The target is small ribosomal subunit protein uS15 from Caulobacter vibrioides.

Target sequence: MSITLERKAALIAEHARSTGDTGSAEVQVAILSERIANLTEHFKTHKKDNHSRRGLLKLVSQRRRLLDHLKKSDAARYQSLIEKLGLRR

Starting antibody Fv, numbered sequentially along each chain: VH: QVQLVQSGAEVKKPGASVKVSCKASGYTLKRDTSTWVRQAPGQGLEWMGWILGSYGATNYAQRLQGRVTMTTDTSTSTAYMELRSLRSDDTAVYYCARKAQNASYISIFALEPWGQGTLVTVSS VL: DIQMTQSPSSLSASVGDRVTITCRASQSIGRYLNWYQQKPGKAPKLLISAASNLQSGVPSRFSGSGSGTDFTLTISSLQPDDFATYYCQQGLVASITFGQGTKLEIK

All structures and effects here are computed, and none has been confirmed by experiment.

Light Leu92 in CDR-L3 rests against target Arg7 and hydrogen-bonds to it through the backbone. What does light L92D do?

Prediction: The replacement is predicted to weaken binding, and no reliable pose emerges. Aspartate could pair with arginine, but losing leucine's nonpolar surface may matter more.

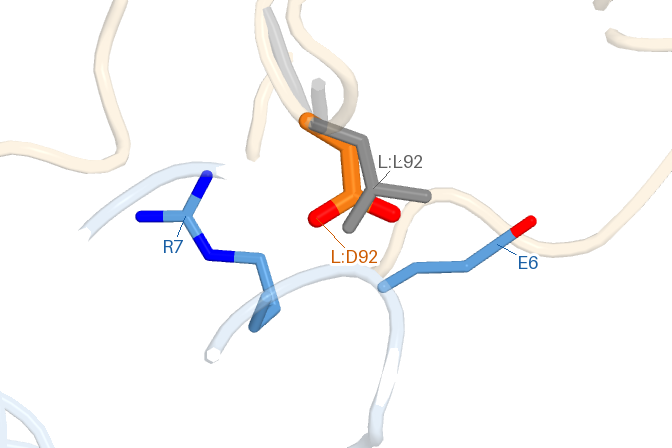
Light L92D overlaid on the earlier pose near target Glu6 and Arg7, with the old side chain gray, the new one orange and target residues blue. Only one of the repeated predictions is pictured each time, with dashes for its possible hydrogen bonds; the discussion ignores those that don't recur across predictions.

Heavy Lys99 forms a salt bridge with target Glu14, while light Tyr32 lies against target Arg7 and hydrogen-bonds to Glu34. How do heavy K99Y and light Y32W fare together?

Prediction: Predicted binding is weaker, with the placement uncertain. Losing either the positive charge or the tyrosine hydroxyl could be responsible.

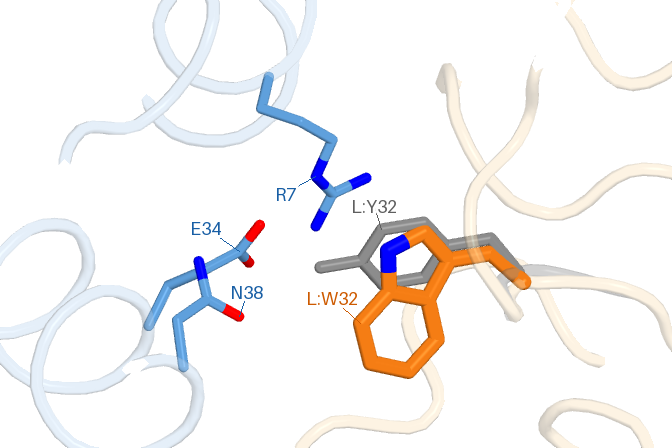
Light Y32W overlaid on the earlier pose near target Arg7, Glu34 and Asn38.

Heavy Phe109 in CDR-H3 sits against target Ala10 and Glu14. What follows from heavy F109W?

Prediction: The change is computed to be unfavorable. No dependable pose results, though the larger ring may crowd the target helix.

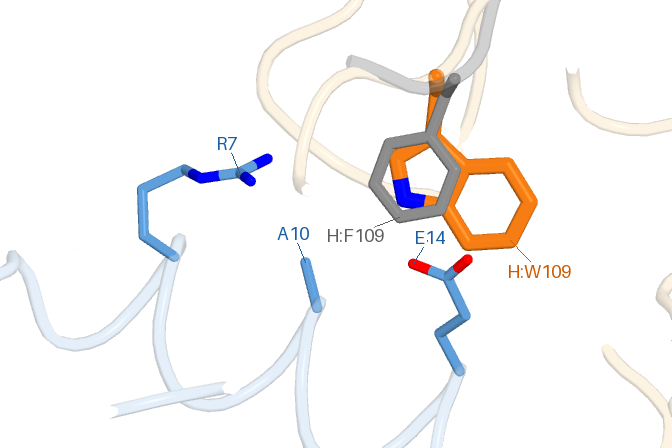
Heavy F109W overlaid on the earlier pose near target Arg7, Ala10 and Glu14.

Heavy Leu52 grazes target Ala13, Glu14, Ala16 and Lys84, and light Val93 brushes target Glu6, Arg7 and Ala10. What about heavy L52I with light V93Y?

Prediction: Predicted binding is reduced and the pose is uncertain. Such faint original contacts do not explain the loss.

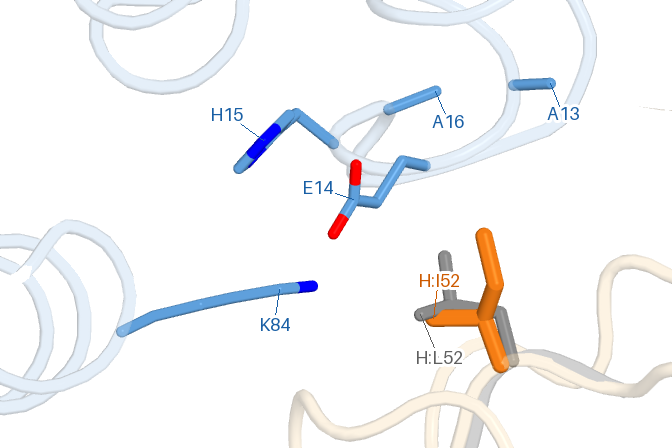
Heavy L52I overlaid on the earlier pose near target Ala13, Glu14 and Lys84.

Heavy Ile106 has no steady partner, whereas light Tyr32 touches target Arg7 and Glu34. How does heavy I106T with light Y32E compare?

Prediction: The pair is predicted to weaken binding, again without a trustworthy pose. A glutamate near target Glu34 may be repelled, but its effect cannot be separated from the threonine's.

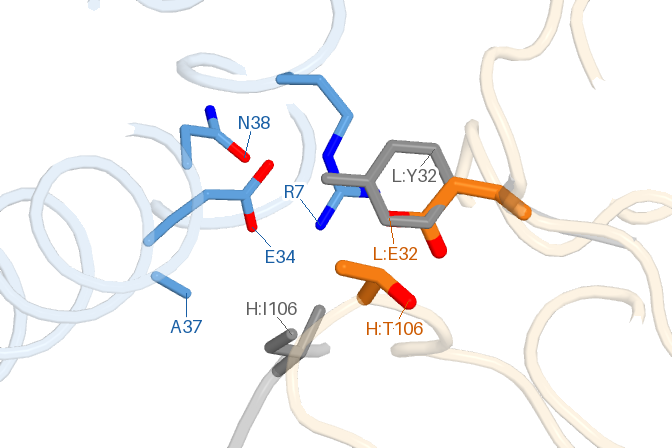
Light Y32E and heavy I106T overlaid on the earlier pose near target Arg7, Glu34 and Ala37.

The running best is still the starting design, where heavy Ser104 makes no lasting contact and light Leu92 meets target Arg7. What happens with heavy S104F and light L92Y?

Prediction: Predicted binding is much stronger, and both replacements enter the running best. Light Tyr92 keeps the Arg7 contacts, lies against target Glu6 and hydrogen-bonds to Thr4. Heavy Phe104 only skims target Glu41, while heavy Ile106 now meets target Ala30. Tyrosine's ring and hydroxyl plausibly suit this site better than aspartate's short, charged side chain, although neither replacement is tested alone.

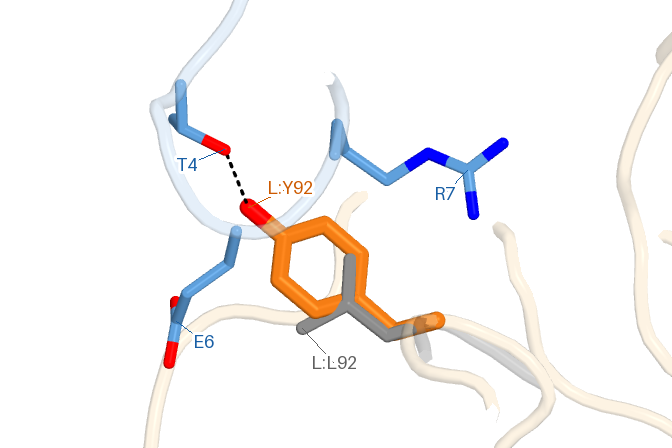
Light L92Y beside target Thr4, Glu6 and Arg7.

Heavy Ala57 has no regular contact. Heavy Ser107 hydrogen-bonds to target Glu14 and His15, and through the backbone to Arg7. What comes of heavy A57R with heavy S107F?

Prediction: The combination is computed to be strongly unfavorable and gives no reliable pose. Phenylalanine cannot make serine's side-chain hydrogen bonds, which is one possible cause.

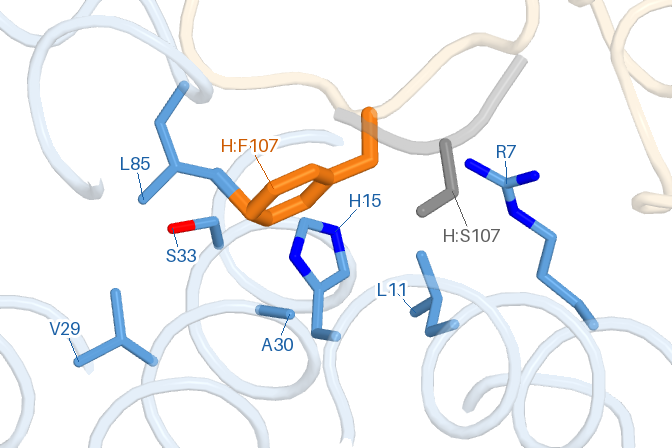
Heavy S107F with target Arg7, Leu11, His15 and Leu85.

What does heavy A57R do alone, at that same unengaged CDR-H2 position?

Prediction: Predicted binding is essentially unchanged, so the running best keeps alanine. Heavy Arg57 hydrogen-bonds to the backbone of target Ala13 and Ala16, but heavy Tyr55 loses touch with target Ala16 and Ser18, perhaps cancelling the gain. The previous loss therefore seems to involve Phe107, alone or in combination.

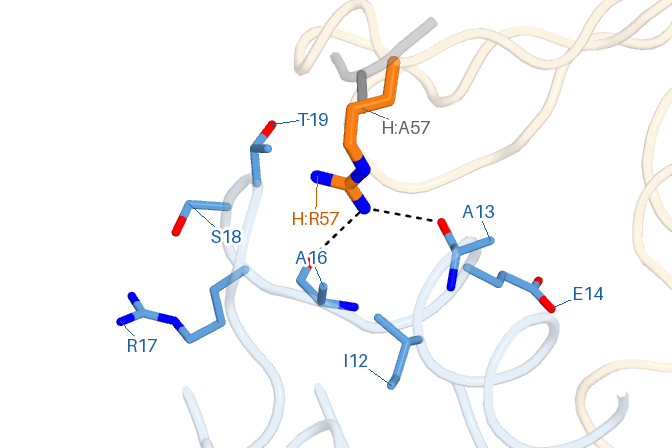
Heavy A57R beside target Ala13, Ala16 and Arg17.

Heavy Leu52 now only grazes target Ala13, and heavy Ser107 still bonds to target Arg7, Glu14 and His15. What if heavy S107F comes with heavy L52D?

Prediction: This pair is predicted to strengthen binding and is carried forward. The pose shifts, and heavy Asp52 forms a salt bridge with target Lys84. Heavy Phe107 keeps the backbone bond and nestles among target Leu11, Ser33, Glu34, Ala37 and Leu85, a partly nonpolar patch suited to a ring. Heavy Arg31 gains a salt bridge to target Glu83 and heavy Thr33 bonds to target Glu14, while heavy Tyr55 and Tyr105 lose some packing. Given its earlier result, Phe107 may need the shifted pose that accompanies Asp52.

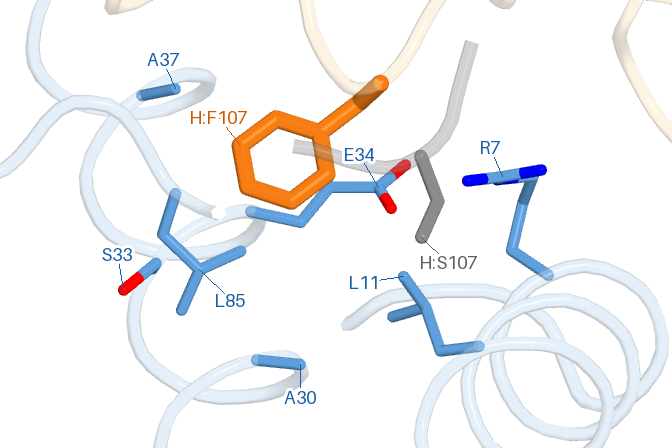
Heavy S107F among target Leu11, Ser33, Glu34, Ala37 and Leu85.

Heavy Tyr27 has no steady contact, while heavy Tyr55 lies against target Arg17 and Glu26 and hydrogen-bonds to the latter. What is the effect of heavy Y27M with heavy Y55F?

Prediction: The pair is computed to be about neutral and is not kept. Heavy Met27 stays unengaged, and heavy Phe55 retains the packing without the hydrogen bond, suggesting that the hydroxyl is dispensable.

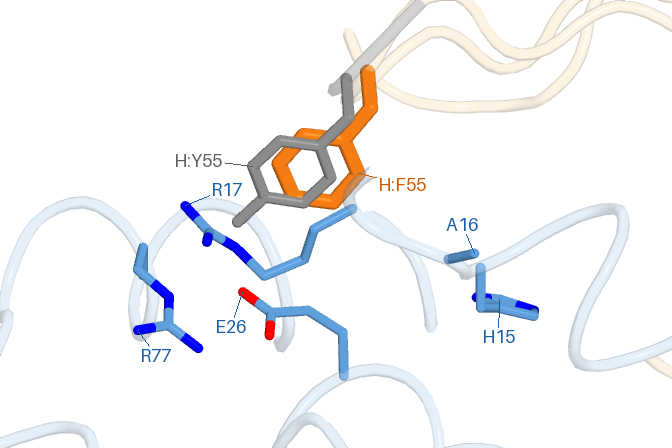
Heavy Y55F beside target Arg17 and Glu26.

Heavy Gln101 in CDR-H3 lightly touches target Glu83 and Lys84. How does heavy Q101S fare?

Prediction: Predicted binding is improved, and serine joins the running best. It makes no steady contact itself, but heavy Thr33 gains a hydrogen bond to target Lys84. The shorter side chain may leave that lysine room to settle.

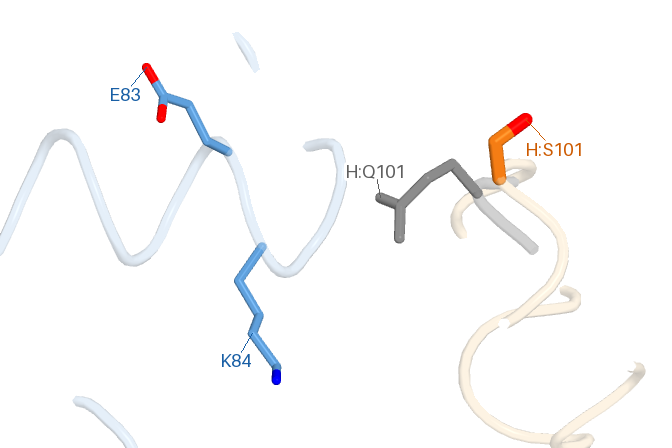
Heavy Q101S near target Glu83 and Lys84.

Heavy Phe107 occupies the patch around target Leu11 and Leu85, and light Ala94 brushes target Ala10 and Ala13. What do heavy F107V and light A94L bring?

Prediction: Predicted binding is far weaker. Light Leu94 presses on both alanines, but heavy Val107 packs only against target Leu11 and Glu14. The pose shifts, and heavy Arg31 loses target Ser80, though heavy Asn102 gains hydrogen bonds. Valine may be too small for the patch, or leucine may displace the antibody.

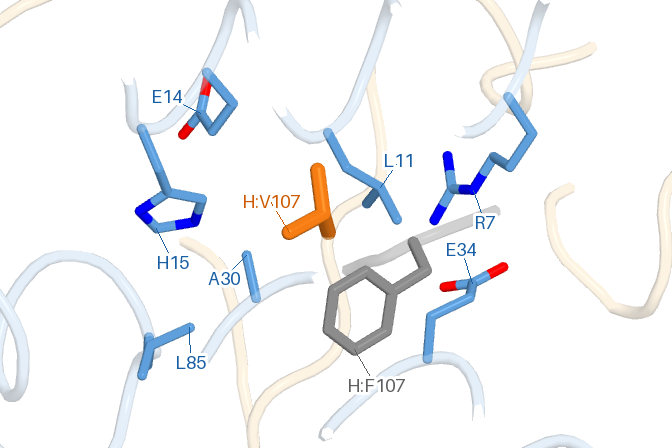
Heavy F107V near target Arg7, Leu11, Glu14 and Leu85.

Heavy Arg31 hydrogen-bonds to target Ser80 and pairs with Glu83, while heavy Lys99 pairs with target Glu14. What happens with heavy R31S and heavy K99N?

Prediction: Together they are predicted to weaken binding greatly. Heavy Ser31 bonds only to the backbone of target Ser80, and heavy Asn99 scarcely reaches target Glu14. Heavy Thr33 also loses target Lys84, and heavy Phe104 loses target Ala37. Removing both positive charges from an acidic surface is a likely cause.

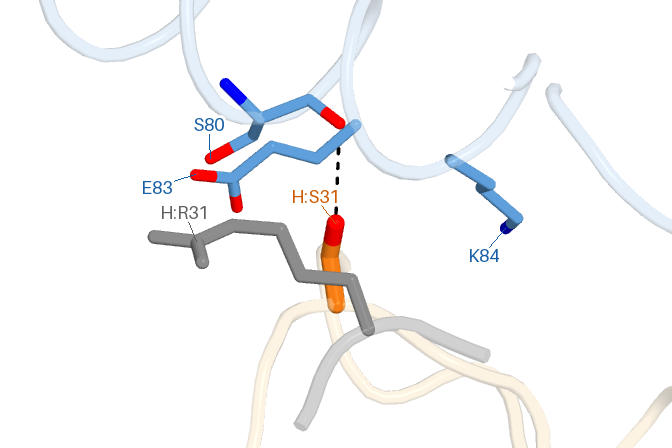
Heavy R31S near target Ser80, Glu83 and Lys84.

Starting again from heavy Arg31, with its links to target Ser80 and Glu83, what does heavy R31K do?

Prediction: Predicted binding is about the same, and arginine stays. Lysine keeps a hydrogen bond to Ser80 but not the salt bridge, so that bridge appears optional, at least while the positive charge remains.

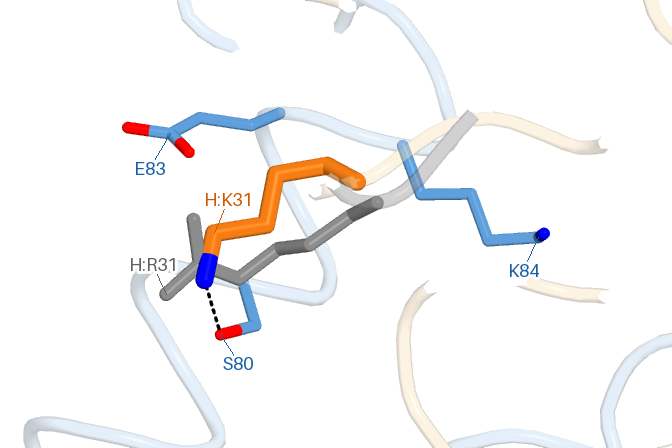
Heavy R31K near target Ser80, Glu83 and Lys84.

Heavy Trp50 in CDR-H2 covers target Ala13 and Glu14. What follows from heavy W50V?

Prediction: This replacement is computed to be highly unfavorable, leaving no dependable pose. Valine probably cannot replace the broad surface that tryptophan lays against the helix.

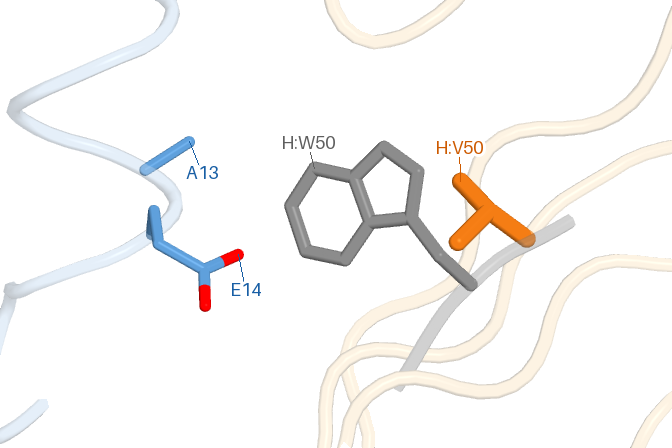
Heavy W50V near target Ala13 and Glu14.

Heavy Arg31 engages target Ser80 and Glu83, and heavy Tyr55 engages target Arg17 and Glu26. How do heavy R31I and heavy Y55T compare?

Prediction: Predicted binding is sharply reduced. Heavy Ile31 just grazes target Glu83, heavy Thr55 only skims target Glu14, His15 and Ala16, and heavy Thr33 loses its bond to target Lys84. Since lysine and phenylalanine are tolerated at these positions, the lost charge, the lost ring or both may be responsible.

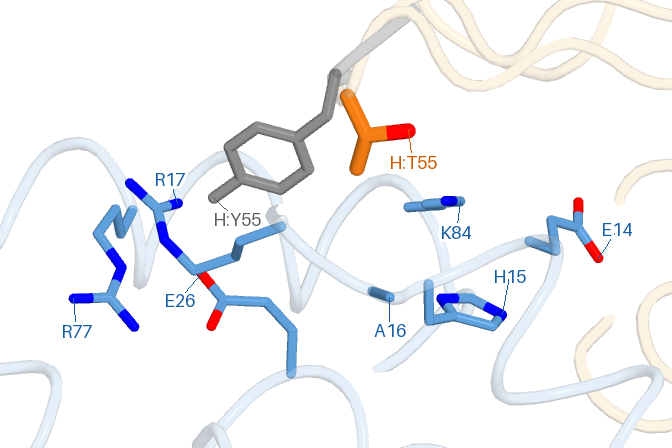
Heavy Y55T near target Glu14, Ala16, Arg17 and Glu26.

The best design overall carries heavy L52D, Q101S, S104F and S107F with light L92Y. It has a confidently modelled interface and far stronger predicted binding than the start.

Final sequence: VH: QVQLVQSGAEVKKPGASVKVSCKASGYTLKRDTSTWVRQAPGQGLEWMGWIDGSYGATNYAQRLQGRVTMTTDTSTSTAYMELRSLRSDDTAVYYCARKASNAFYIFIFALEPWGQGTLVTVSS VL: DIQMTQSPSSLSASVGDRVTITCRASQSIGRYLNWYQQKPGKAPKLLISAASNLQSGVPSRFSGSGSGTDFTLTISSLQPDDFATYYCQQGYVASITFGQGTKLEIK

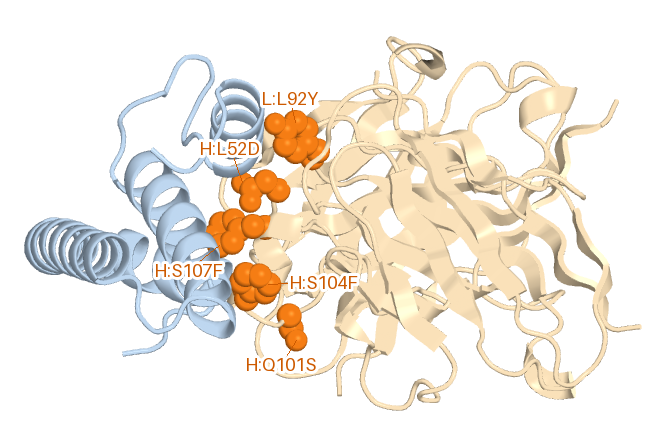
The whole final complex, with the target pale blue, the binder pale orange and side chains that differ from the start as orange spheres.

Against this target, the predictions favor aromatic side chains along the helices: heavy Trp50 over target Ala13 and Glu14, heavy Phe109 rather than tryptophan, light Tyr92 at target Thr4, Glu6 and Arg7, and light Tyr32 at target Arg7 and Glu34. Heavy Phe104 meets target Ala37 and Glu41, and heavy Phe107 fits between target Leu11 and Leu85 when accompanied by heavy Asp52. Either tyrosine or phenylalanine serves at heavy 55.

They also favor complementary charges, with heavy Lys99 facing target Glu14, heavy Asp52 facing target Lys84, and arginine or lysine at heavy 31 near target Ser80 and Glu83. A small residue suits heavy 101. The changes to avoid are shrinking the rings at heavy 50, 55 and 107, removing the positive charges, and putting acids at light 32 or 92, though several of these warnings rest on paired replacements.